A minibinder against a bacterial acyl-CoA thioester hydrolase

This site on the acyl-CoA thioester hydrolase posed a mixed chemical problem. Its loops and strands placed prolines and aliphatic side chains beside a cluster of arginines and lysines, so a binder had to cover nonpolar surface while accommodating positive charge. All structures and binding outcomes here were computed, and experiments might tell a different story.

Target sequence: MKPYKHKVAYYETDRMGITHHSNYIRWMEEARVEFLAQAGFGYEQMEEQGVISPVLSANCNYKRSTTFGDTVSIVVYVKEMSPAKIRMGYKMYNAKTGELCTTGETSHCFIASNGRPIRIKRDMPEFFGKMTELAAEYEEENKK

Starting binder, 78 residues: SGDPPPEVEYRPDGSGVLIYQFPYEPDDTEAEKADRYAVNQIVYRRAAERNPYSTFIVRDRGDRVVVYEIFPDAAYIN

Structure prediction before any mutation:
């Protein structure tokens, strides 16, 4: 899976020239959208089938700042795929220096058009299978 | 599909209860059951915020999650 790359815009920085912390959450969404599209399960495809995916939780840990003109490389991975929800992780690097600047996590469920939460394993079995495979790959890579 | 359709119980004044059921699967682990329960709690808490006339009660019955939507008039559940 190719990392998502974001070039920090001037308007994303505060008076001190430092990226405002709220932007990292927006970049996580952009990176997630691209990750799912690369996996073959884009949000447009889901919405055509009447399924939406609300965010249940989001968090970030800010380790190093970024500034205007930096390119941030965001690696998305699946931390856990359960029958009812998915937990996704994010590692964000300064593309020039290779330094880890931010980490994050989001969790999500899926809601059918009638507003009821769905059981992902039963109702989206191909998605569940692919994300379970990707979660296993992440776990194996982090034992090294 | 998969989950049972909701059941409705009306009172004579048009108020009532919608009952949604979300069975656990036989092979669900305790962690997987907990995830499904927690997801229903979050989803229906948010539904209550958008529907202030109804009360939502989410219960874990051991073999399923049950959600009770208590409404004052059938017009509020559409």
């Amino acid at each position: 899976m190719k990392p998502y790359k974001h070039k920090v815009a001037y308007y994303e920085t505060d008076r001190m020239g430092i990226t405002h912390h709220s932007n990292y959450i927006r970049w996580m969404e952009e990176a997630r959208v691209e990750f799912l599209a690369q996996a073959g399960f884009g949000y447009e495809q889901m919405e055509e089938q009447g399924v939406i995916s609300p965010v249940l939780s989001a968090n970030c840990n800010y380790k190093r700042s970024t500034t205007f003109g930096d390119t941030v490389s965001i690696v998305v991975y699946v931390k856990e795929m359960s029958p009812a929800k998915i937990r996704m992780g994010y590692k964000m690097y300064n593309a020039k220096t290779g330094e880890l600047c931010t980490t994050g996590e989001t969790s999500h469920c899926f809601i059918a058009s009638n507003g009821r939460p769905i059981r992902i394993k039963r109702d989206m079995p191909e998605f569940f299978g692919k994300m379970t495979e990707l979660a296993a790959e992440y776990e194996e890579e982090n034992k090294k | 599909s998969g989950d049972p359709p909701p059941e409705v119980e009306y009172r004579p004044d048009g108020s009532g209860v919608l009952i949604y059921q979300f069975p656990y699967e036989p092979d669900d682990t305790e962690a997987e059951k907990a995830d499904r329960y927690a997801v229903n709690q979050i989803v229906y808490r948010r539904a209550a915020e958008r529907n202030p006339y109804s009360t939502f009660i989410v219960r874990d019955r051991g073999d399923r999650v049950v959600v009770y939507e208590i409404f004052p008039d059938a017009a509020y559940i559409n």

Each round edited the template, meaning the best design up to that point, and was compared with it. The starting binder was the first template.

1. P4G, in the binder's N-terminal loop, was predicted to bind much more weakly. Glycine kept the backbone hydrogen bond to target R116, while target R119 exchanged its salt bridge with binder D28 for one with E25. Proline's rigidity may have held the loop in a useful shape. The template was unchanged.

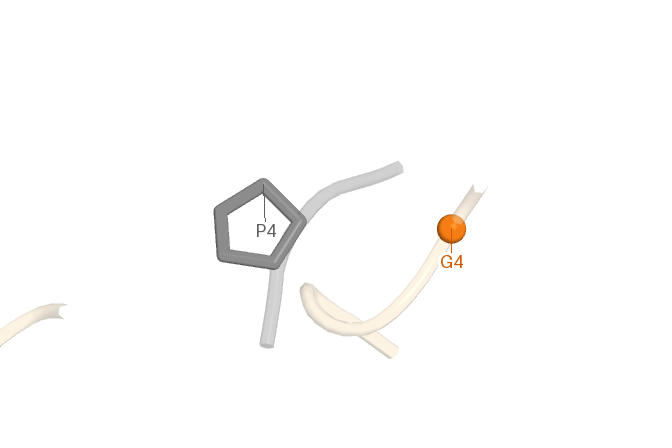
P4G, with the old binder laid onto the new pose and no target residue near enough to draw; in close-ups, old side chains are gray, new ones orange and target residues blue. Dashes in these pictures mark polar contacts in a single prediction; the text counts only contacts that most of the models share.

2. For N40M, in helix 1, the predicted effect was strongly negative. Asparagine had only grazed target P117, and the methionine variant could not be placed reliably on the target. The longer side chain may not have fitted, though no contacts were available to test this. N40 was retained.

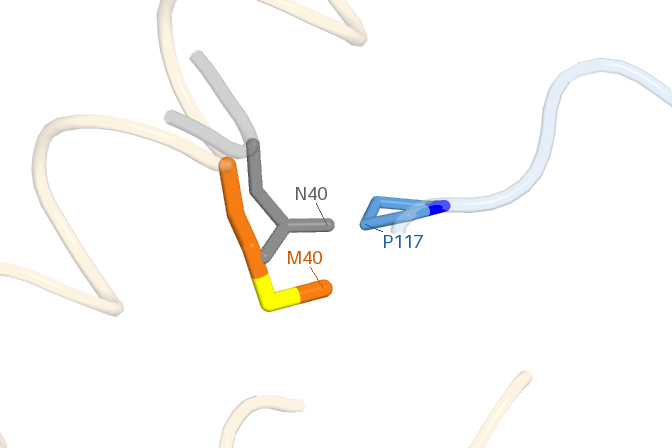
N40M beside target P117.

3. R36I, also in helix 1, ranked better. Arginine had sat close to the like charges of target R119 and R122, whereas isoleucine rested against target P83. Binder F22 also shifted from target R116 toward I118 and R119. Relief of repulsion and added nonpolar contact probably both helped. This design became the template.

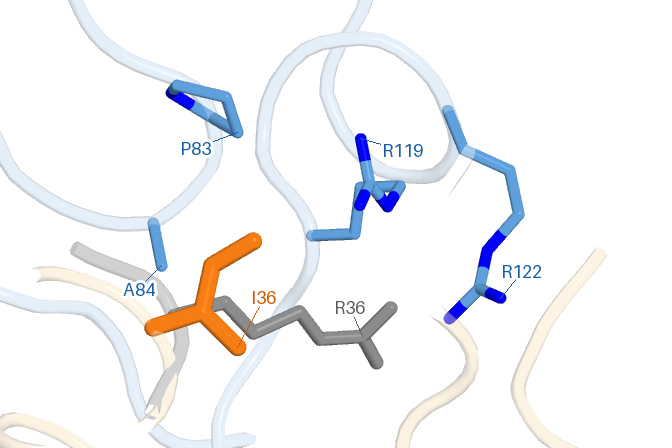
R36I with target P83, A84, R119 and R122.

4. R46Y, farther along the helix, was predicted to be damaging. Arginine had hydrogen-bonded to the backbone of target V55, but tyrosine found no lasting partner. A long, flexible donor apparently suited that backbone better than a rigid ring. The edit was dropped.

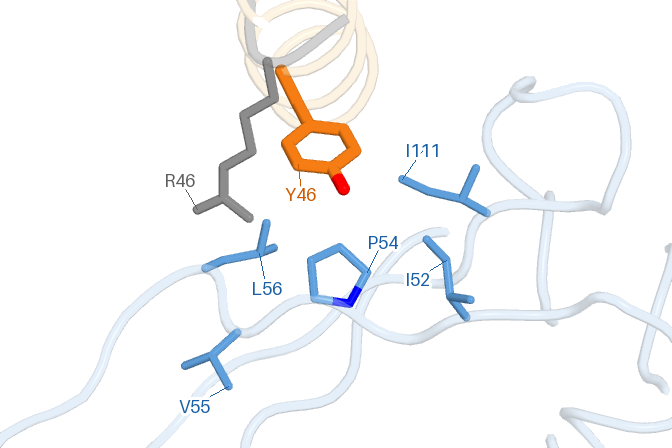
R46Y with target I52, P54, V55, L56 and I111.

5. E32L, early in helix 1, was predicted to be highly deleterious. Leucine lay against target P83 just as glutamate had, but binder P4 lost its hydrogen bond to target R116, and binder F22 left target P117 and I118. The negative charge may have mattered near this basic surface, even without a salt bridge. E32 stayed.

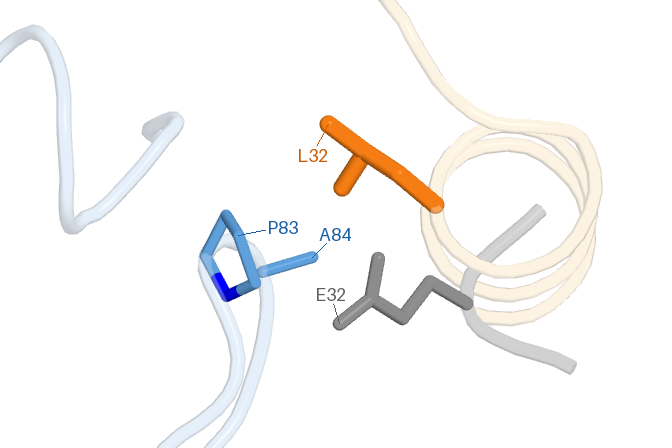
E32L near target P83 and A84.

6. P6D, in the N-terminal loop, ranked far worse. Aspartate turned a marginal contact with target R116 into a salt bridge, but binder D3 lost its own with target R122, and binder I36 left target P83. The new ion pair may have come at the cost of the loop's shape. The template kept P6.

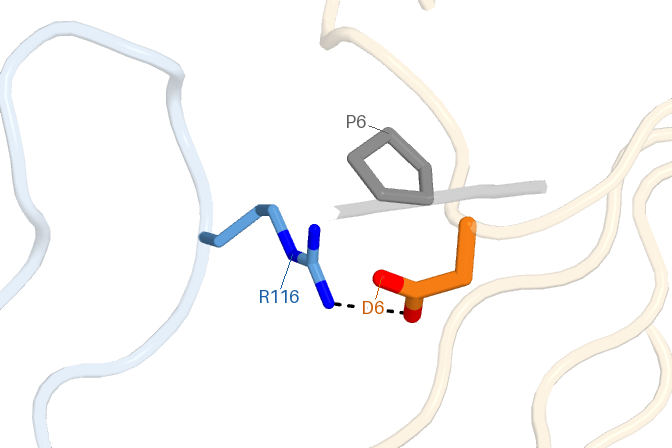
P6D beside target R116.

7. F22Y, in strand 2, was predicted to bind more tightly. Phenylalanine had lain against target P117, I118 and R119. Tyrosine covered R116 and P117 and hydrogen-bonded to R116, while binder D3 and D27 gained salt bridges to target R119 and K121, respectively. The hydroxyl plausibly supplied a polar anchor while preserving aromatic contact. Y22 joined I36 in the template.

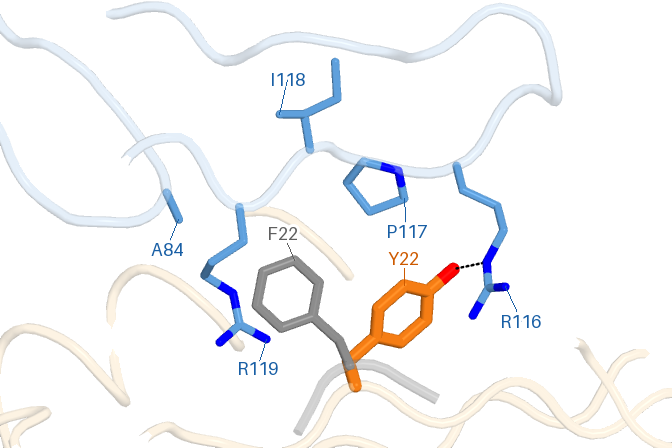
F22Y with target A84, R116, P117, I118 and R119.

8. The predicted effect of D3Y, in the N-terminal loop, was negative. Aspartate had paired with target R119 and R122, despite the nearby like charge of target D123. Tyrosine merely leaned on R122, and binder Q21 and P23 lost backbone hydrogen bonds to the target. Complementary charge seemed more useful here than bulk, and D3 remained.

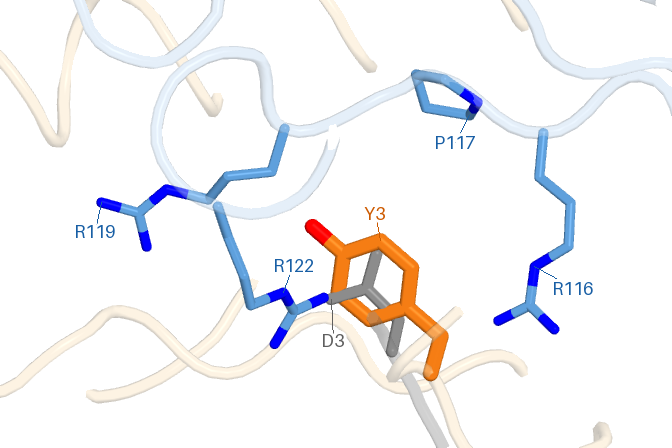
D3Y with target R116, P117, R119 and R122.

9. D27T, in the loop before helix 1, was predicted to be neutral. A salt bridge to target K121 gave way to a glancing contact, and binder D3 lost its pairing with target R119. These ion pairs apparently contributed little, perhaps because water competed for the charges. The edit was not carried forward.

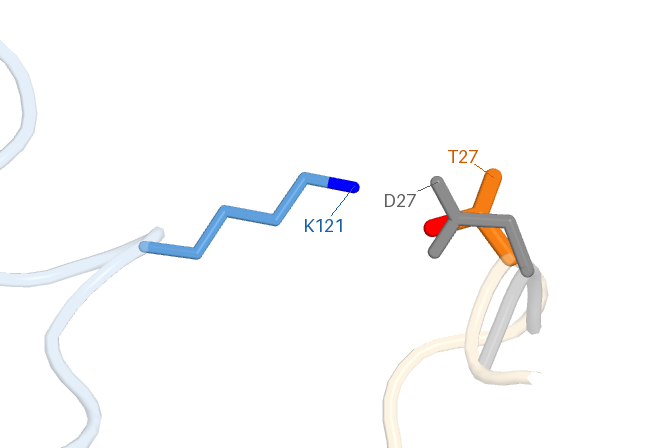
D27T beside target K121.

10. Y22F+E25S+I36S+R46M, spanning strand 2, the following loop and helix 1, ranked far worse. F22 lacked the hydrogen bond to target R116, and S25, like E25, only skirted target R119. S36 gave up isoleucine's close fit against target A84 and R119. M46 traded the hydrogen bond to target V55 for contact with P54. The losses at 22 and 46 echoed rounds 7 and 4, but their shares could not be separated. None was kept.

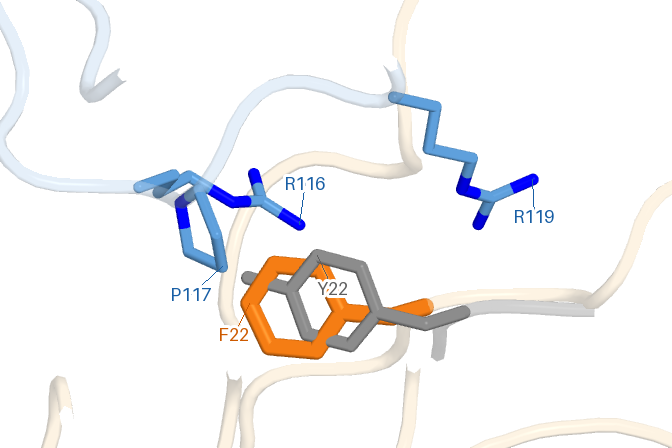
Y22F with target R116, P117 and R119.

11. E32F, in helix 1, was predicted to be severely damaging. Glutamate had rested on target P83, whereas the variant yielded no dependable binding pose. Together with round 5, this suggested that a hydrophobic side chain could not replace the acid. The template stood.

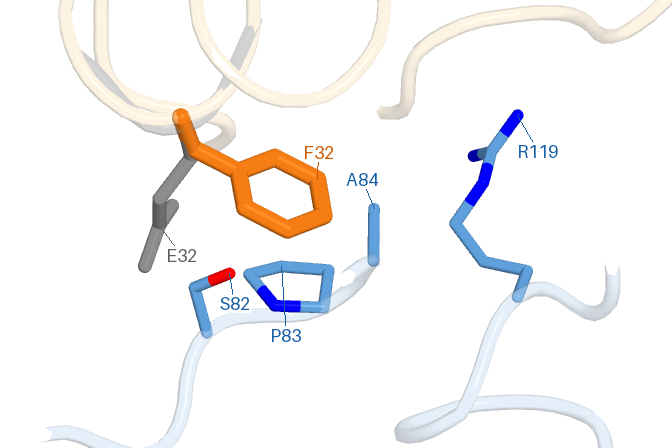
E32F near target S82, P83, A84 and R119, with the variant laid onto the earlier design's pose.

12. P23Y+E25S+I36W+I42T, across strand 2, the following loop and helix 1, was predicted to be beneficial. Tryptophan extended isoleucine's contacts with target A84 and R119 to P117 and I118, and T42 still touched target L56. Y23 lost proline's backbone hydrogen bond to R119 and, like S25, only brushed that residue. The broad indole ring offered a plausible explanation, but no variant isolated it. All four edits entered the template.

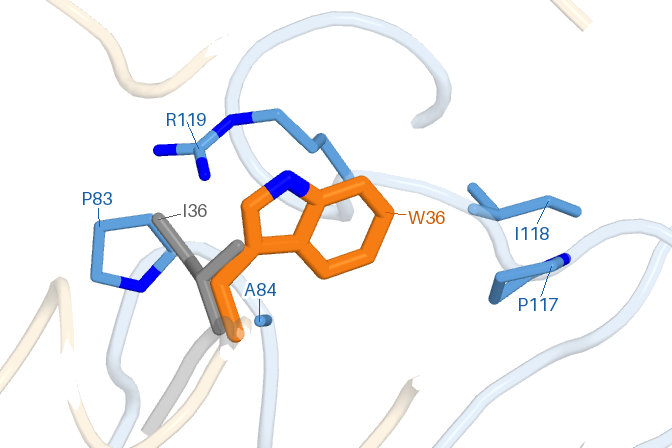
I36W with target P83, A84, P117, I118 and R119.

13. With Y44R, in helix 1, the design was predicted to bind far more weakly. Tyrosine had lain against target P117, while arginine made only faint contact with G115, R116 and P117. New contacts from binder S25 and D35 did not compensate. The edit probably cost useful ring packing and brought positive charge to an already basic loop. Y44 was retained.

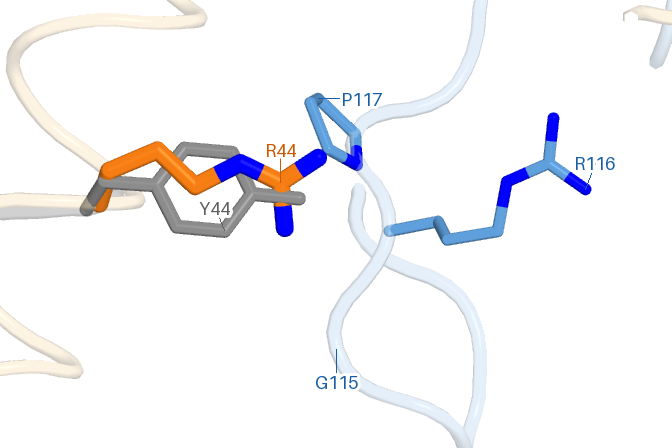
Y44R with target G115, R116 and P117.

14. G2Q+Y20F+Y22W+E32K, in the N-terminal loop, strand 2 and helix 1, had a strongly negative predicted effect. Q2 remained peripheral, and F20 moved into closer contact with target R116. W22 lost both the hydrogen bond to R116 and contact with target P117. K32 still touched target P83 but reversed the charge, and binder P4 lost its hydrogen bond to R116. No single edit could be blamed, and all were discarded.

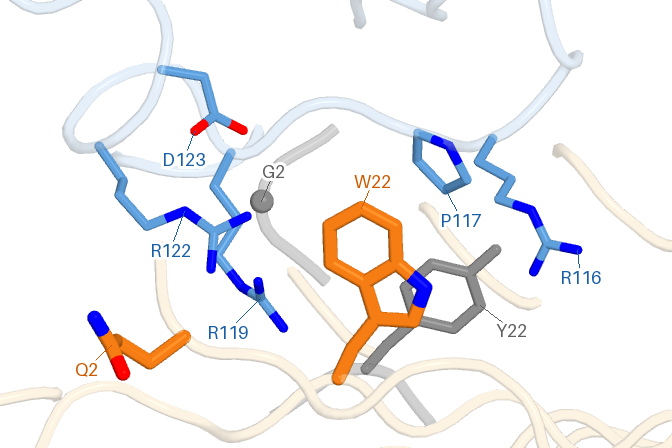
Y22W and G2Q with target R116, P117, R119, R122 and D123.

15. P6Q+E32L+W36I+T42E, in the N-terminal loop and helix 1, ranked far worse. The original residues had touched target R116 (lightly), P83, the A84/P117–R119 patch and L56, respectively. The variant had no reliable pose from which to read new contacts. E32L had fared badly alone in round 5 and may have contributed. The template did not change.

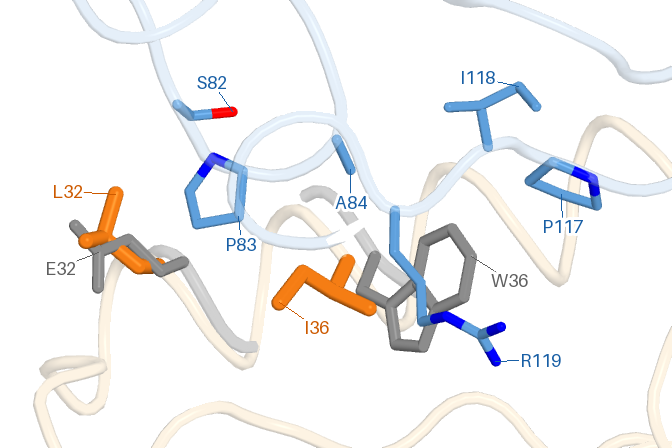
W36I and E32L with target S82, P83, A84, P117, I118 and R119.

16. Y22W, in strand 2, was predicted to be strongly deleterious. Tryptophan lay against target R116 and R119 but lost tyrosine's hydrogen bond and its contact with target P117. Binder Y23 gained a backbone hydrogen bond to R119, while binder D28 lost its salt bridge there. The position seemed to favor a smaller ring bearing a hydroxyl. Y22 stayed.

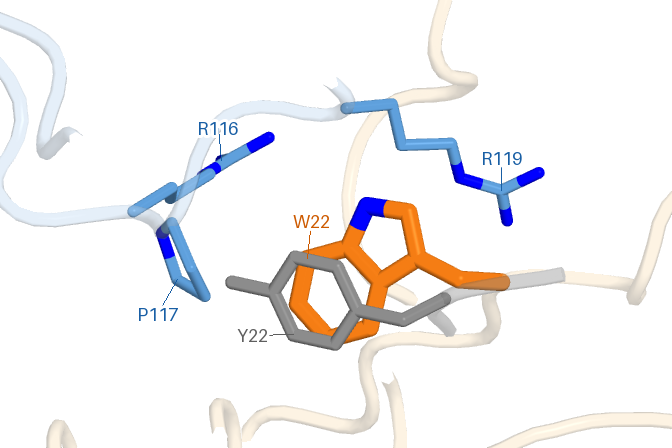
Y22W with target R116, P117 and R119.

The best design overall came from round 12 and differed from the start by F22Y+P23Y+E25S+R36W+I42T. It ranked far better than the starting binder, and its interface was predicted with confidence.

Final binder: SGDPPPEVEYRPDGSGVLIYQYYYSPDDTEAEKADWYAVNQTVYRRAAERNPYSTFIVRDRGDRVVVYEIFPDAAYIN

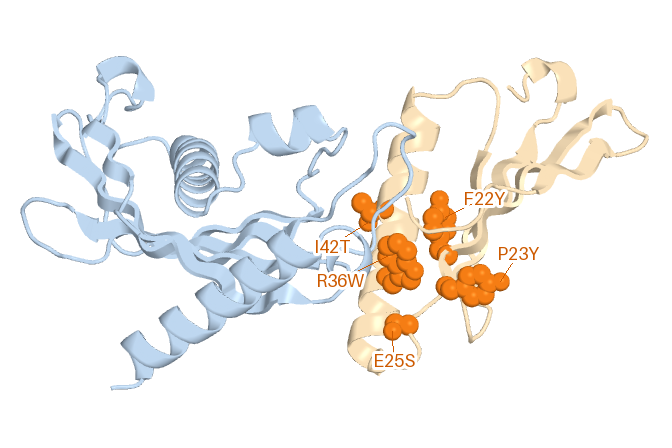
The final complex, with the target pale blue, the binder pale orange and side chains that differ from the start as orange spheres.

Overall, the predictions favored nonpolar coverage around target P117 and A84, edged by specific polar contacts. On the binder, position 22 preferred tyrosine, which hydrogen-bonded to target R116, and position 44 preferred tyrosine to arginine. Position 36 favored a hydrophobic side chain, with tryptophan present in the best design. Acidic D3 and E32, R46 at the backbone of target V55, the loop prolines P4 and P6, and the small polar N40 were best left in place, whereas the charge of D27 was dispensable. Binder V39 and V43 supplied further nonpolar contact, and D28 and D35 paired with target R119 and K85, although these positions were never varied. The predictions argued against positive charge facing the target's arginine-rich loop, hydrophobic replacements at 32, methionine at 40 and tryptophan at 22.